# Refining a minibinder against an Hpt domain

The target is a histidine phosphotransfer (Hpt) domain protein from Rubinisphaera. Its binding site is a largely helical surface that mixes nonpolar side chains with polar and charged ones.

Target sequence: MDAGKQEDIMSNQRPSNTAPVLDKEAALLRMGGDEEILAMLGEAFLEDVPQLMDDLQKAVSDDDAKQVHYNAHKVKGLAANFDARATCEVAAELEQTAKRGDTSQAARLADQLKFEVDQLQAAIRQDVIQHG

Starting minibinder, 91 residues: SHILTPKERKEARAAIKRLEKLLKKNIKLKKEVVKVLEKVRAEVEANKDKGDILAALKATETEVENVRDMISALIDTLKRLIKNLKEALAQ

Computed backbone of the complex, before any changes:
């Protein structure tokens, strides 16, 4: 463990650990209260995101900063429809570092993004689509 | 085969109508956010030599860019949903 790990250990108490995985009420308000449209957006997320995550992991493995940037950007945009703060924050960090051509942390950030996307998918299935 | 029943066709047409209304709203909203972003970028340029003010303006620029990008992602998704429904109705 080096000096940088000390901050990582402290961040086990992450600032947004009390934040919801998504904010359904905010998302619904932007959809004009239309739960059917929100459910359609949820279905679209569940259909699209597995391929985006696969493409992201391949881009990380290939050290392809442009494709890392592209796929992280797309995940961020899709997750934003549900006010999925944690997912969007990780995707934004990965997007920004890749945009600078820096893929040194890409594997770690992609793994973290995978974790957040998995939680978001579960929340969408439970909270967004179950009302349909 | 993806043949819709008469009930499903009626539901698809109704969904398209609501999606198109939301799409138009968000296209208009994006235009307004872009105008705000242009003003913020002008302020960034006008203050590029003023450290603390510049940092605050760049943070605002990032926030407005994030809002623009969120709206853009929603617009793209709405267009795809509309396209898919229209293709289903065309069968």
């Amino acid at each position: 463990m080096d000096a940088g790990k000390q901050e990582d250990i402290m961040s086990n108490q992450r600032p947004s650990n009390t934040a919801p995985v998504l904010d359904k009420e905010a998302a619904l308000l932007r959809m004009g209260g239309d739960e059917e449209i929100l459910a359609m957006l949820g279905e679209a997320f569940l259909e699209d995101v597995p391929q985006l995550m696969d493409d992201l992991q391949k881009a990380v493995s290939d050290d392809d900063a442009k494709q890392v940037h592209y796929n992280a950007h797309k995940v961020k945009g899709l997750a934003a429809n549900f006010d999925a703060r944690a997912t969007c924050e990780v995707a934004a960090e990965l997007e920004q570092t890749a945009k600078r051509g820096d893929t040194s942390q890409a594997a770690r950030l992609a793994d973290q993004l995978k974790f957040e996307v998995d939680q978001l998918q579960a929340a969408i299935r439970q909270d967004v689509i179950q009302h349909g | 085969s993806h043949i819709l029943t008469p009930k499903e066709r009626k539901e698809a047409r109704a969904a398209i109508k609501r999606l198109e209304k939301l799409l138009k709203k968000n296209i208009k909203l994006k235009k307004e956010v872009v105008k705000v972003l242009e003003k913020v970028r002008a302020e960034v340029e006008a203050n590029k030599d003023k450290g603390d003010i510049l940092a605050a303006l760049k943070a605002t620029e990032t926030e407005v860019e994030n809002v623009r990008d969120m709206i853009s992602a929603l617009i793209d998704t709405l267009k795809r949903l509309i396209k898919n429904l229209k293709e289903a109705l065309a069968q």

All structures and binding outcomes here are computer predictions, not measurements. Each mutant is made from the running best, initially the starting design. Residues belong to the binder unless identified as the target's.

## Mutant 1: M70->R + L74->Q

In the binder's second helix, M70 rests against target A80, and L74 against target M31, L41 and N81. Versus the running best, this mutant is predicted to bind far worse. R70 keeps its contact but approaches the positive target R30, while Q74 retains only target M31. Charge repulsion and lost nonpolar packing may both contribute.

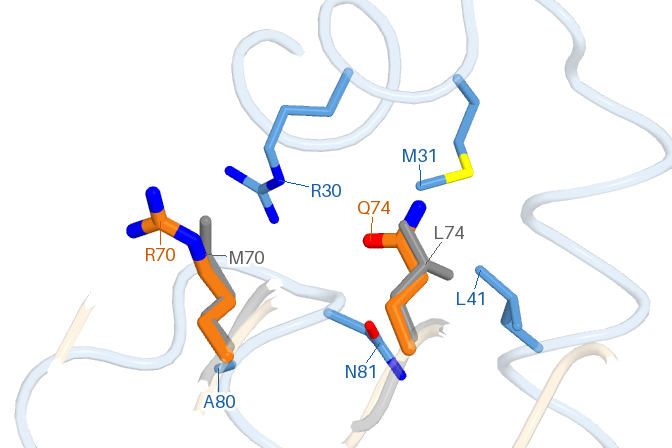
M70->R + L74->Q near target R30, M31, L41, A80 and N81, with old side chains gray, new ones orange and target residues blue. Throughout, dashed lines are the polar contacts of just the one model drawn; the text goes by what most predictions agree on, which may be fewer bonds.

## Mutant 2: M70->R + L74->F

Arginine again replaces the methionine beside target A80, while phenylalanine replaces the leucine on target M31, L41 and N81. In the modelled complex, the change is strongly affinity-reducing. R70 forms a salt bridge with target D83 but remains near target R30, and F74 loses target N81. The new ion pair apparently cannot offset the costs.

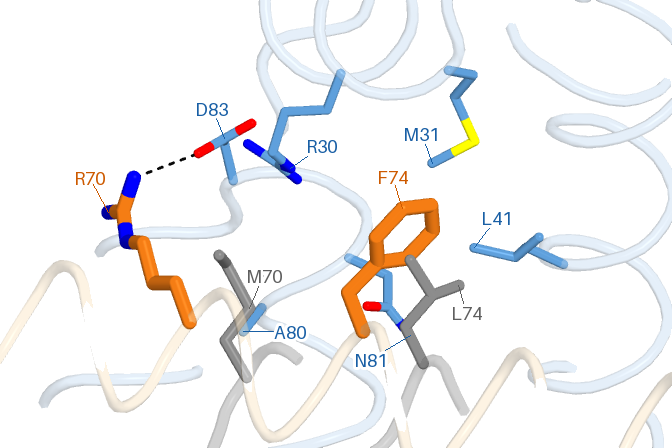
M70->R + L74->F near target R30, M31, L41, N81 and D83.

## Mutant 3: L74->F

The binder is changed only at L74, the partner of target M31, L41 and N81. What follows is a predicted impairment of binding. F74 keeps target M31 and L41 but not N81, suggesting that a flat ring fits less well than a branched chain. The milder loss than in mutant 2 implies that R70 does additional harm there.

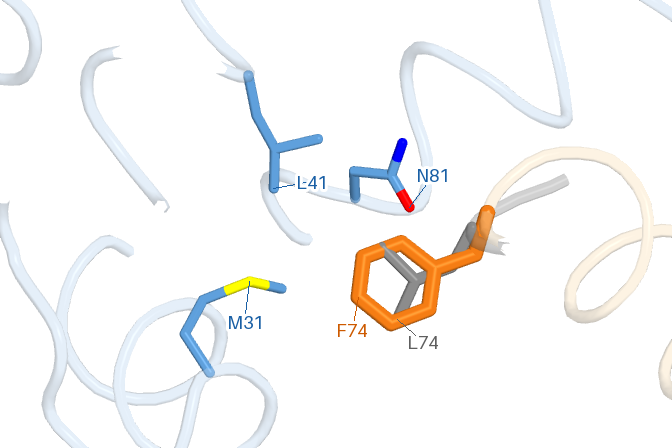
L74->F beside target M31, L41 and N81.

## Mutant 4: N66->D + V67->E

In the second helix, N66 grazes target K76, and V67 has no lasting target contact. The mutant is predicted to bind better and becomes the running best. D66 forms a salt bridge with target K76, while E67 stays unengaged. Aspartate adds a complementary charge at nearly the size of asparagine, a plausible explanation, although neither mutation is tested alone.

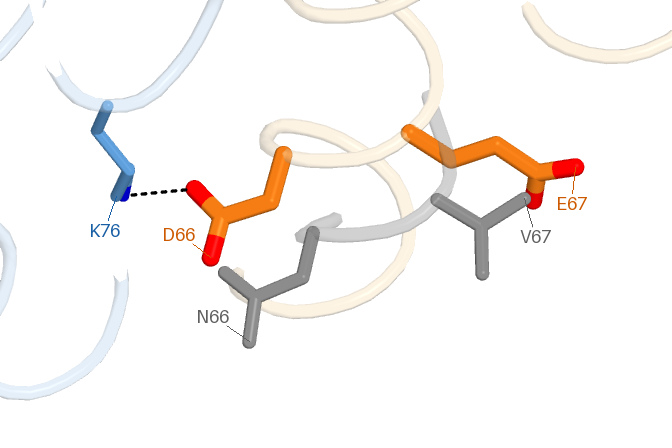
N66->D + V67->E with target K76.

## Mutant 5: T77->I + L81->F

Farther along that helix, T77 touches target L41, and L81 touches target M40. The variant is computed to be about affinity-neutral and is not kept. Both new side chains also reach target A44, and M70 engages target N81, but L85 loses target M40. The gains and losses may cancel.

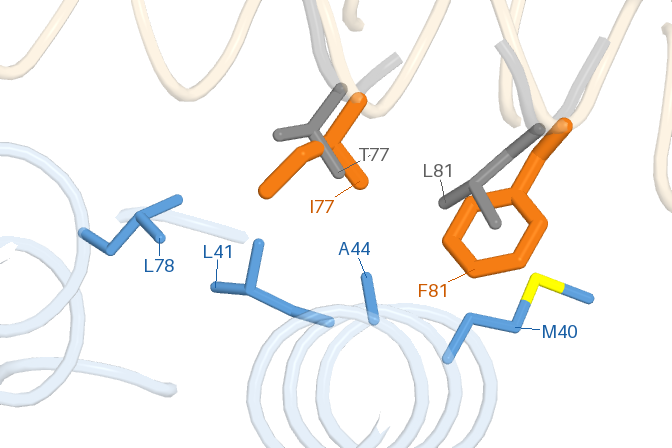
T77->I + L81->F near target M40, L41, A44 and L78.

## Mutant 6: L19->Y + L22->D

In the first helix, L19 lies against target I37 and M40, and L22 against target M31 and I37. Replacing both brings severe impairment of predicted binding. The binder cannot be placed reliably, so its new contacts are unknown. A bulky ring and a carboxylate probably suit this nonpolar patch poorly as a pair.

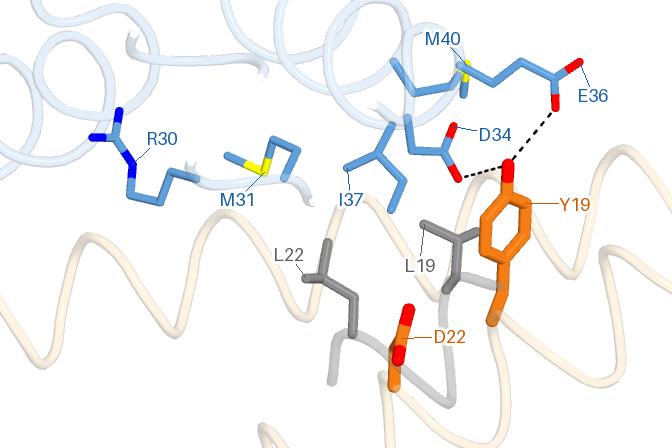
L19->Y + L22->D with target M31, I37 and M40.

## Mutant 7: D66->Y + T77->F

D66 pairs with target K76, and T77 contacts target L41. Versus the running best, the mutant is expected to bind worse. Y66 trades the salt bridge for contact with target A80, while F77 reaches target L41, A44, F45 and L78. The lost charge pair, or crowding by the rings, may outweigh the wider packing.

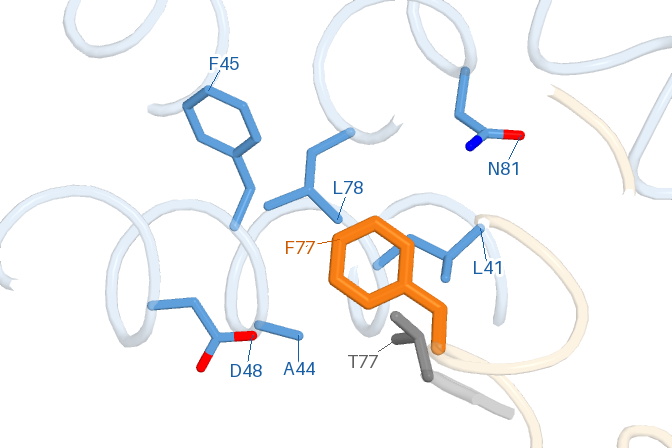
T77->F near target L41, A44, F45 and L78.

## Mutant 8: L74->Q + L85->V

L74 sits among target M31, L41 and N81, while L85, late in the second helix, meets target M40. The variant is predicted to be sharply affinity-reducing. Q74 only brushes target R30, M31 and N81, and V85 scarcely reaches target M40. Although L81 gains target L41, both mutated positions appear to lose useful packing.

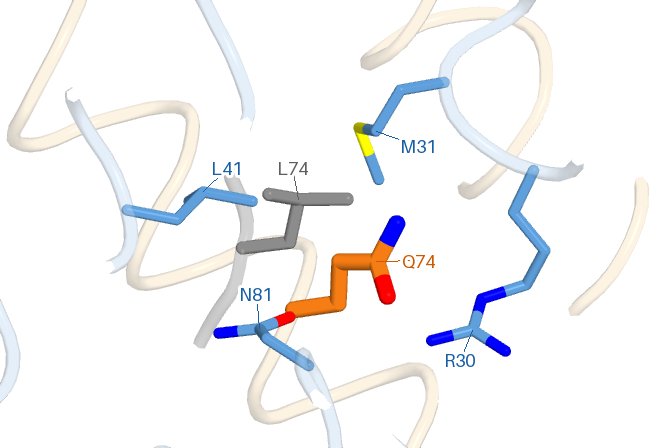
L74->Q near target R30, M31, L41 and N81.

## Mutant 9: L74->Q + T77->V

The binder is changed at L74 and T77, both in contact with target L41. A large computed impairment follows. Q74 hydrogen-bonds to target N81 and V77 meets target G77 and L78, but the binder shifts, losing contacts with target M40, H73 and K76. A hydrogen bond seems a poor substitute for leucine's nonpolar fit.

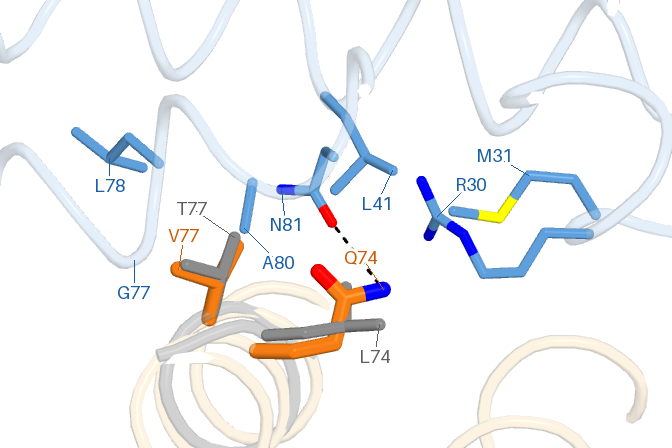
L74->Q + T77->V near target L41, G77, L78 and N81, with the old binder laid onto the new pose.

## Mutant 10: L74->S + L81->V

Smaller residues replace L74, on target M31, L41 and N81, and L81, on target M40. The mutant is predicted to bind far worse than the running best. S74 skims target A80 and N81, V81 moves to target L41, and the shifted binder loses the D66 salt bridge. The shorter side chains may fail to hold the helix in position.

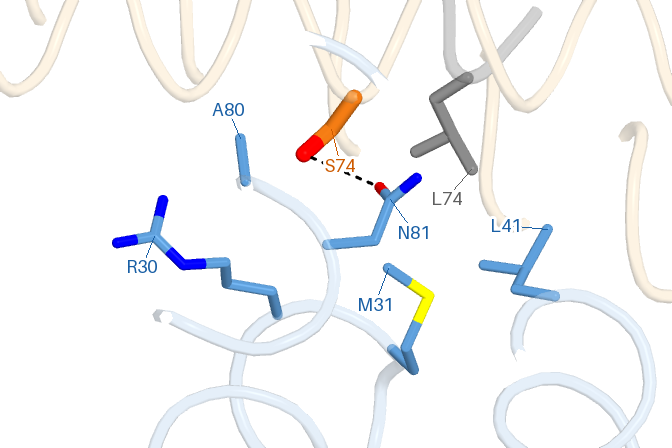
L74->S near target M31, L41, A80 and N81.

## Mutant 11: L74->V + L85->V

Valines replace the leucine contacting target M31, L41 and N81 and the leucine reaching target M40. In the model, this change is strongly affinity-reducing. Both valines make only glancing contacts, L19 loses target M40, and the D66 salt bridge breaks. Nonpolar character without sufficient reach appears inadequate.

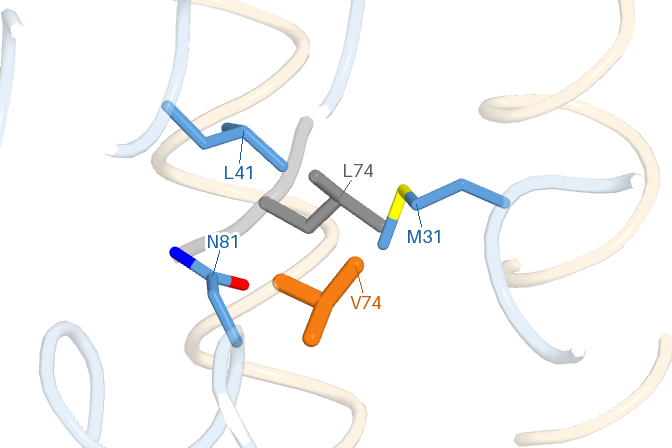
L74->V beside target M31, L41 and N81.

## Mutant 12: R18->A + R80->V

R18, in the first helix, forms salt bridges with target D34 and E36, and R80, in the second, with target E47 and D48. Removing both greatly impairs predicted binding. A18 hardly reaches target D34 and I37, and V80 finds no stable partner. Pairing with these acidic patches probably matters, though the arginines' separate contributions are unresolved.

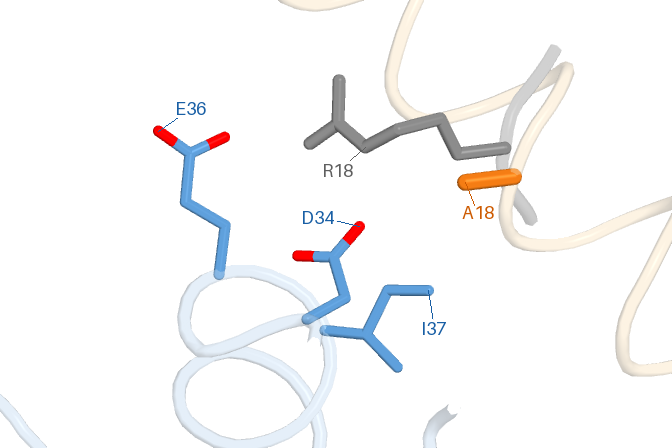
R18->A near target D34, E36 and I37.

## Mutant 13: L74->Y

Tyrosine takes the place of leucine among target M31, L41 and N81. Versus the running best, it is computed to bind far worse. Y74 lies against target R30 and M31 but misses L41, while L19 loses target M40 and D66 its salt bridge. The larger, hydroxyl-bearing ring probably cannot occupy leucine's space.

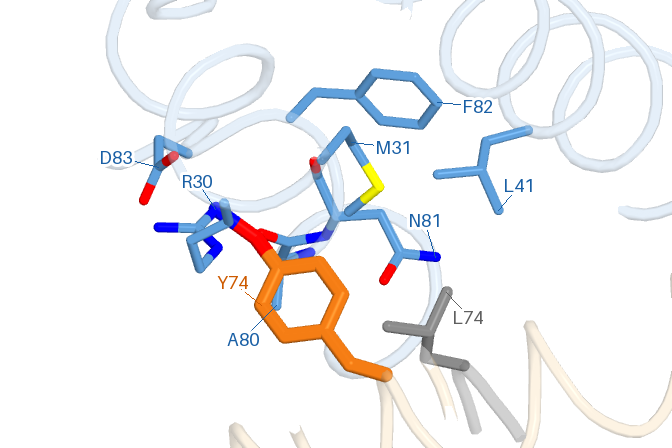
L74->Y near target R30, M31, L41 and N81.

## Mutant 14: D66->E + L81->Y

D66 bridges to target K76, and L81 rests on target M40. The variant is expected to be greatly affinity-reducing. E66 keeps the charge but loses the bridge, and Y81 holds target M40 while L85 loses it. Glutamate's extra length may spoil the pairing, and the ring may crowd out L85, as F81 may in mutant 5.

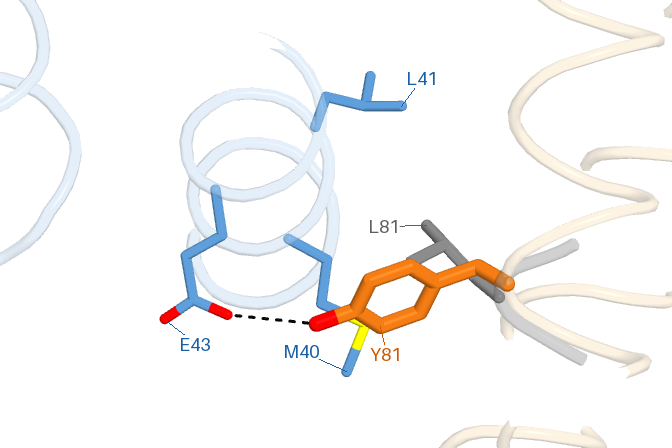
L81->Y near target M40, L41 and E43.

## Mutant 15: K58->E + T77->I

In the second helix, K58 makes no persistent target contact, while T77 touches target L41. The predicted result is enhanced binding, and this mutant becomes the running best. E58 stays unengaged, but I77 contacts target L41, A44 and L78. A73 gains target L78, and M70 gains packing and a backbone hydrogen bond with target N81.

Isoleucine keeps threonine's branching without its hydroxyl, which plausibly suits these nonpolar neighbours. However, it also appears in the neutral mutant 5, so either F81 masks its benefit there or E58 contributes here.

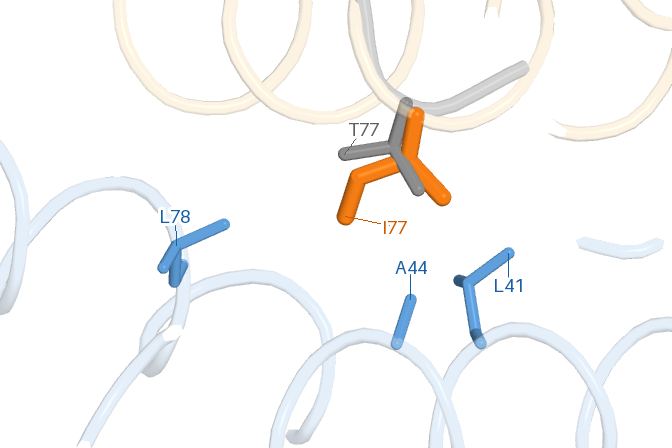
T77->I beside target L41, A44 and L78.

## Mutant 16: L74->V

In the new running best, L74 contacts target M31 and L41. The valine mutant is predicted to bind far worse. V74 merely grazes target M31 and N81, M70 lets go of target N81, and L19 loses target M40. Removing a single carbon appears enough to loosen the surrounding interface.

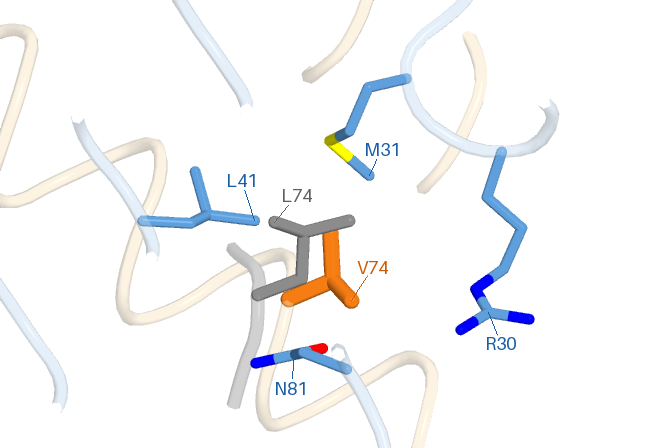
L74->V near target R30, M31, L41 and N81.

## Mutant 17: M70->I + L74->F

M70 now touches target R30, A80 and N81, next to L74 on target M31 and L41. The modelled change is strongly affinity-reducing. I70 retains only target A80. F74 keeps leucine's partners, but A73 loses target L78 and I77 loses target A44. Shorter reach at 70 and greater bulk at 74 may together unsettle the helix.

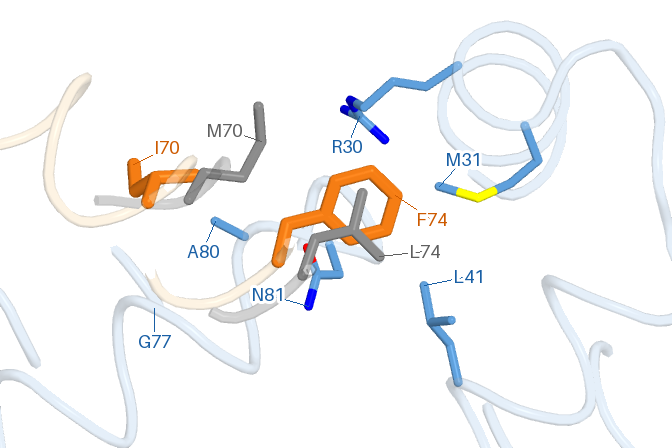
M70->I + L74->F near target R30, M31, L41, A80 and N81.

## Mutant 18: L22->K + D76->E

L22 lies on target M31 and I37, while D76, in the second helix, brushes target K74. What follows from changing them is a predicted impairment. K22 keeps both partners and hydrogen-bonds to the backbone of target M31, but E76 disengages and M70 loses its hydrogen bond. The contacts do not clearly explain the result, though placing a charge against nonpolar residues may be costly.

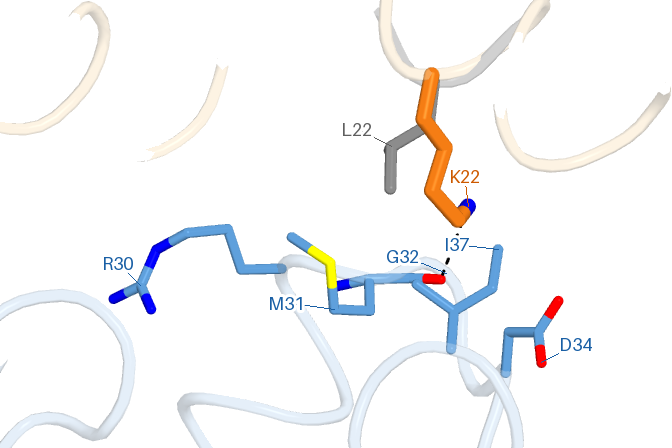
L22->K near target M31, G32, D34 and I37.

## Mutant 19: A15->L

A15, in the first helix, has no consistent contact with the target. Versus the running best, the leucine mutant is predicted to bind better, and it is kept. L15 reaches target E36 and M40, while L19 gives up target M40. The longer side chain likely covers surface that alanine leaves open.

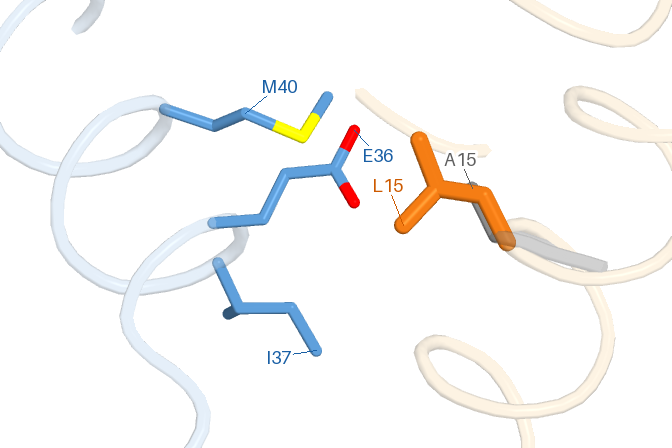
A15->L beside target E36, I37 and M40.

## What this target wants from a binder

The best design is mutant 19, which carries A15->L + K58->E + N66->D + V67->E + T77->I and is predicted to bind far better than the starting design.

Final sequence: SHILTPKERKEARALIKRLEKLLKKNIKLKKEVVKVLEKVRAEVEANKDKGDILAALEATETEVEDERDMISALIDILKRLIKNLKEALAQ

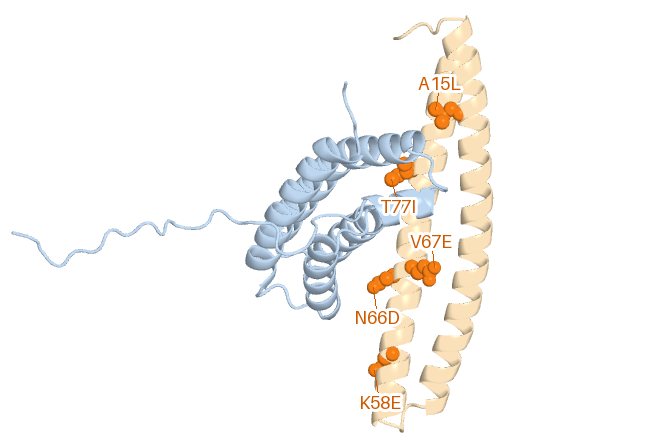
The final complex, with the target pale blue, the binder pale orange and side chains that differ from the start as orange spheres.

The predictions favor a core of closely fitted aliphatic side chains. The clearest preferences are leucine at 74, against target M31 and L41, and leucine over alanine at 15, against target E36 and M40. Paired mutations give less direct support for L19 and L22 on target I37, M70 on target A80 and N81, I77 among target L41, A44 and L78, and L81 on target M40.

Around this core they favor complementary charges: R18 for target D34 and E36, R80 for target D48, and a short acidic D66 for target K76. E58 and E67 are carried along with no established role.

They disfavor smaller, polar or aromatic residues at 74, arginine at 70 near target R30, and combinations that put a charge at 22 or remove the salt bridges. Extra contacts alone do not ensure better predicted binding, particularly when neighbouring interactions are lost.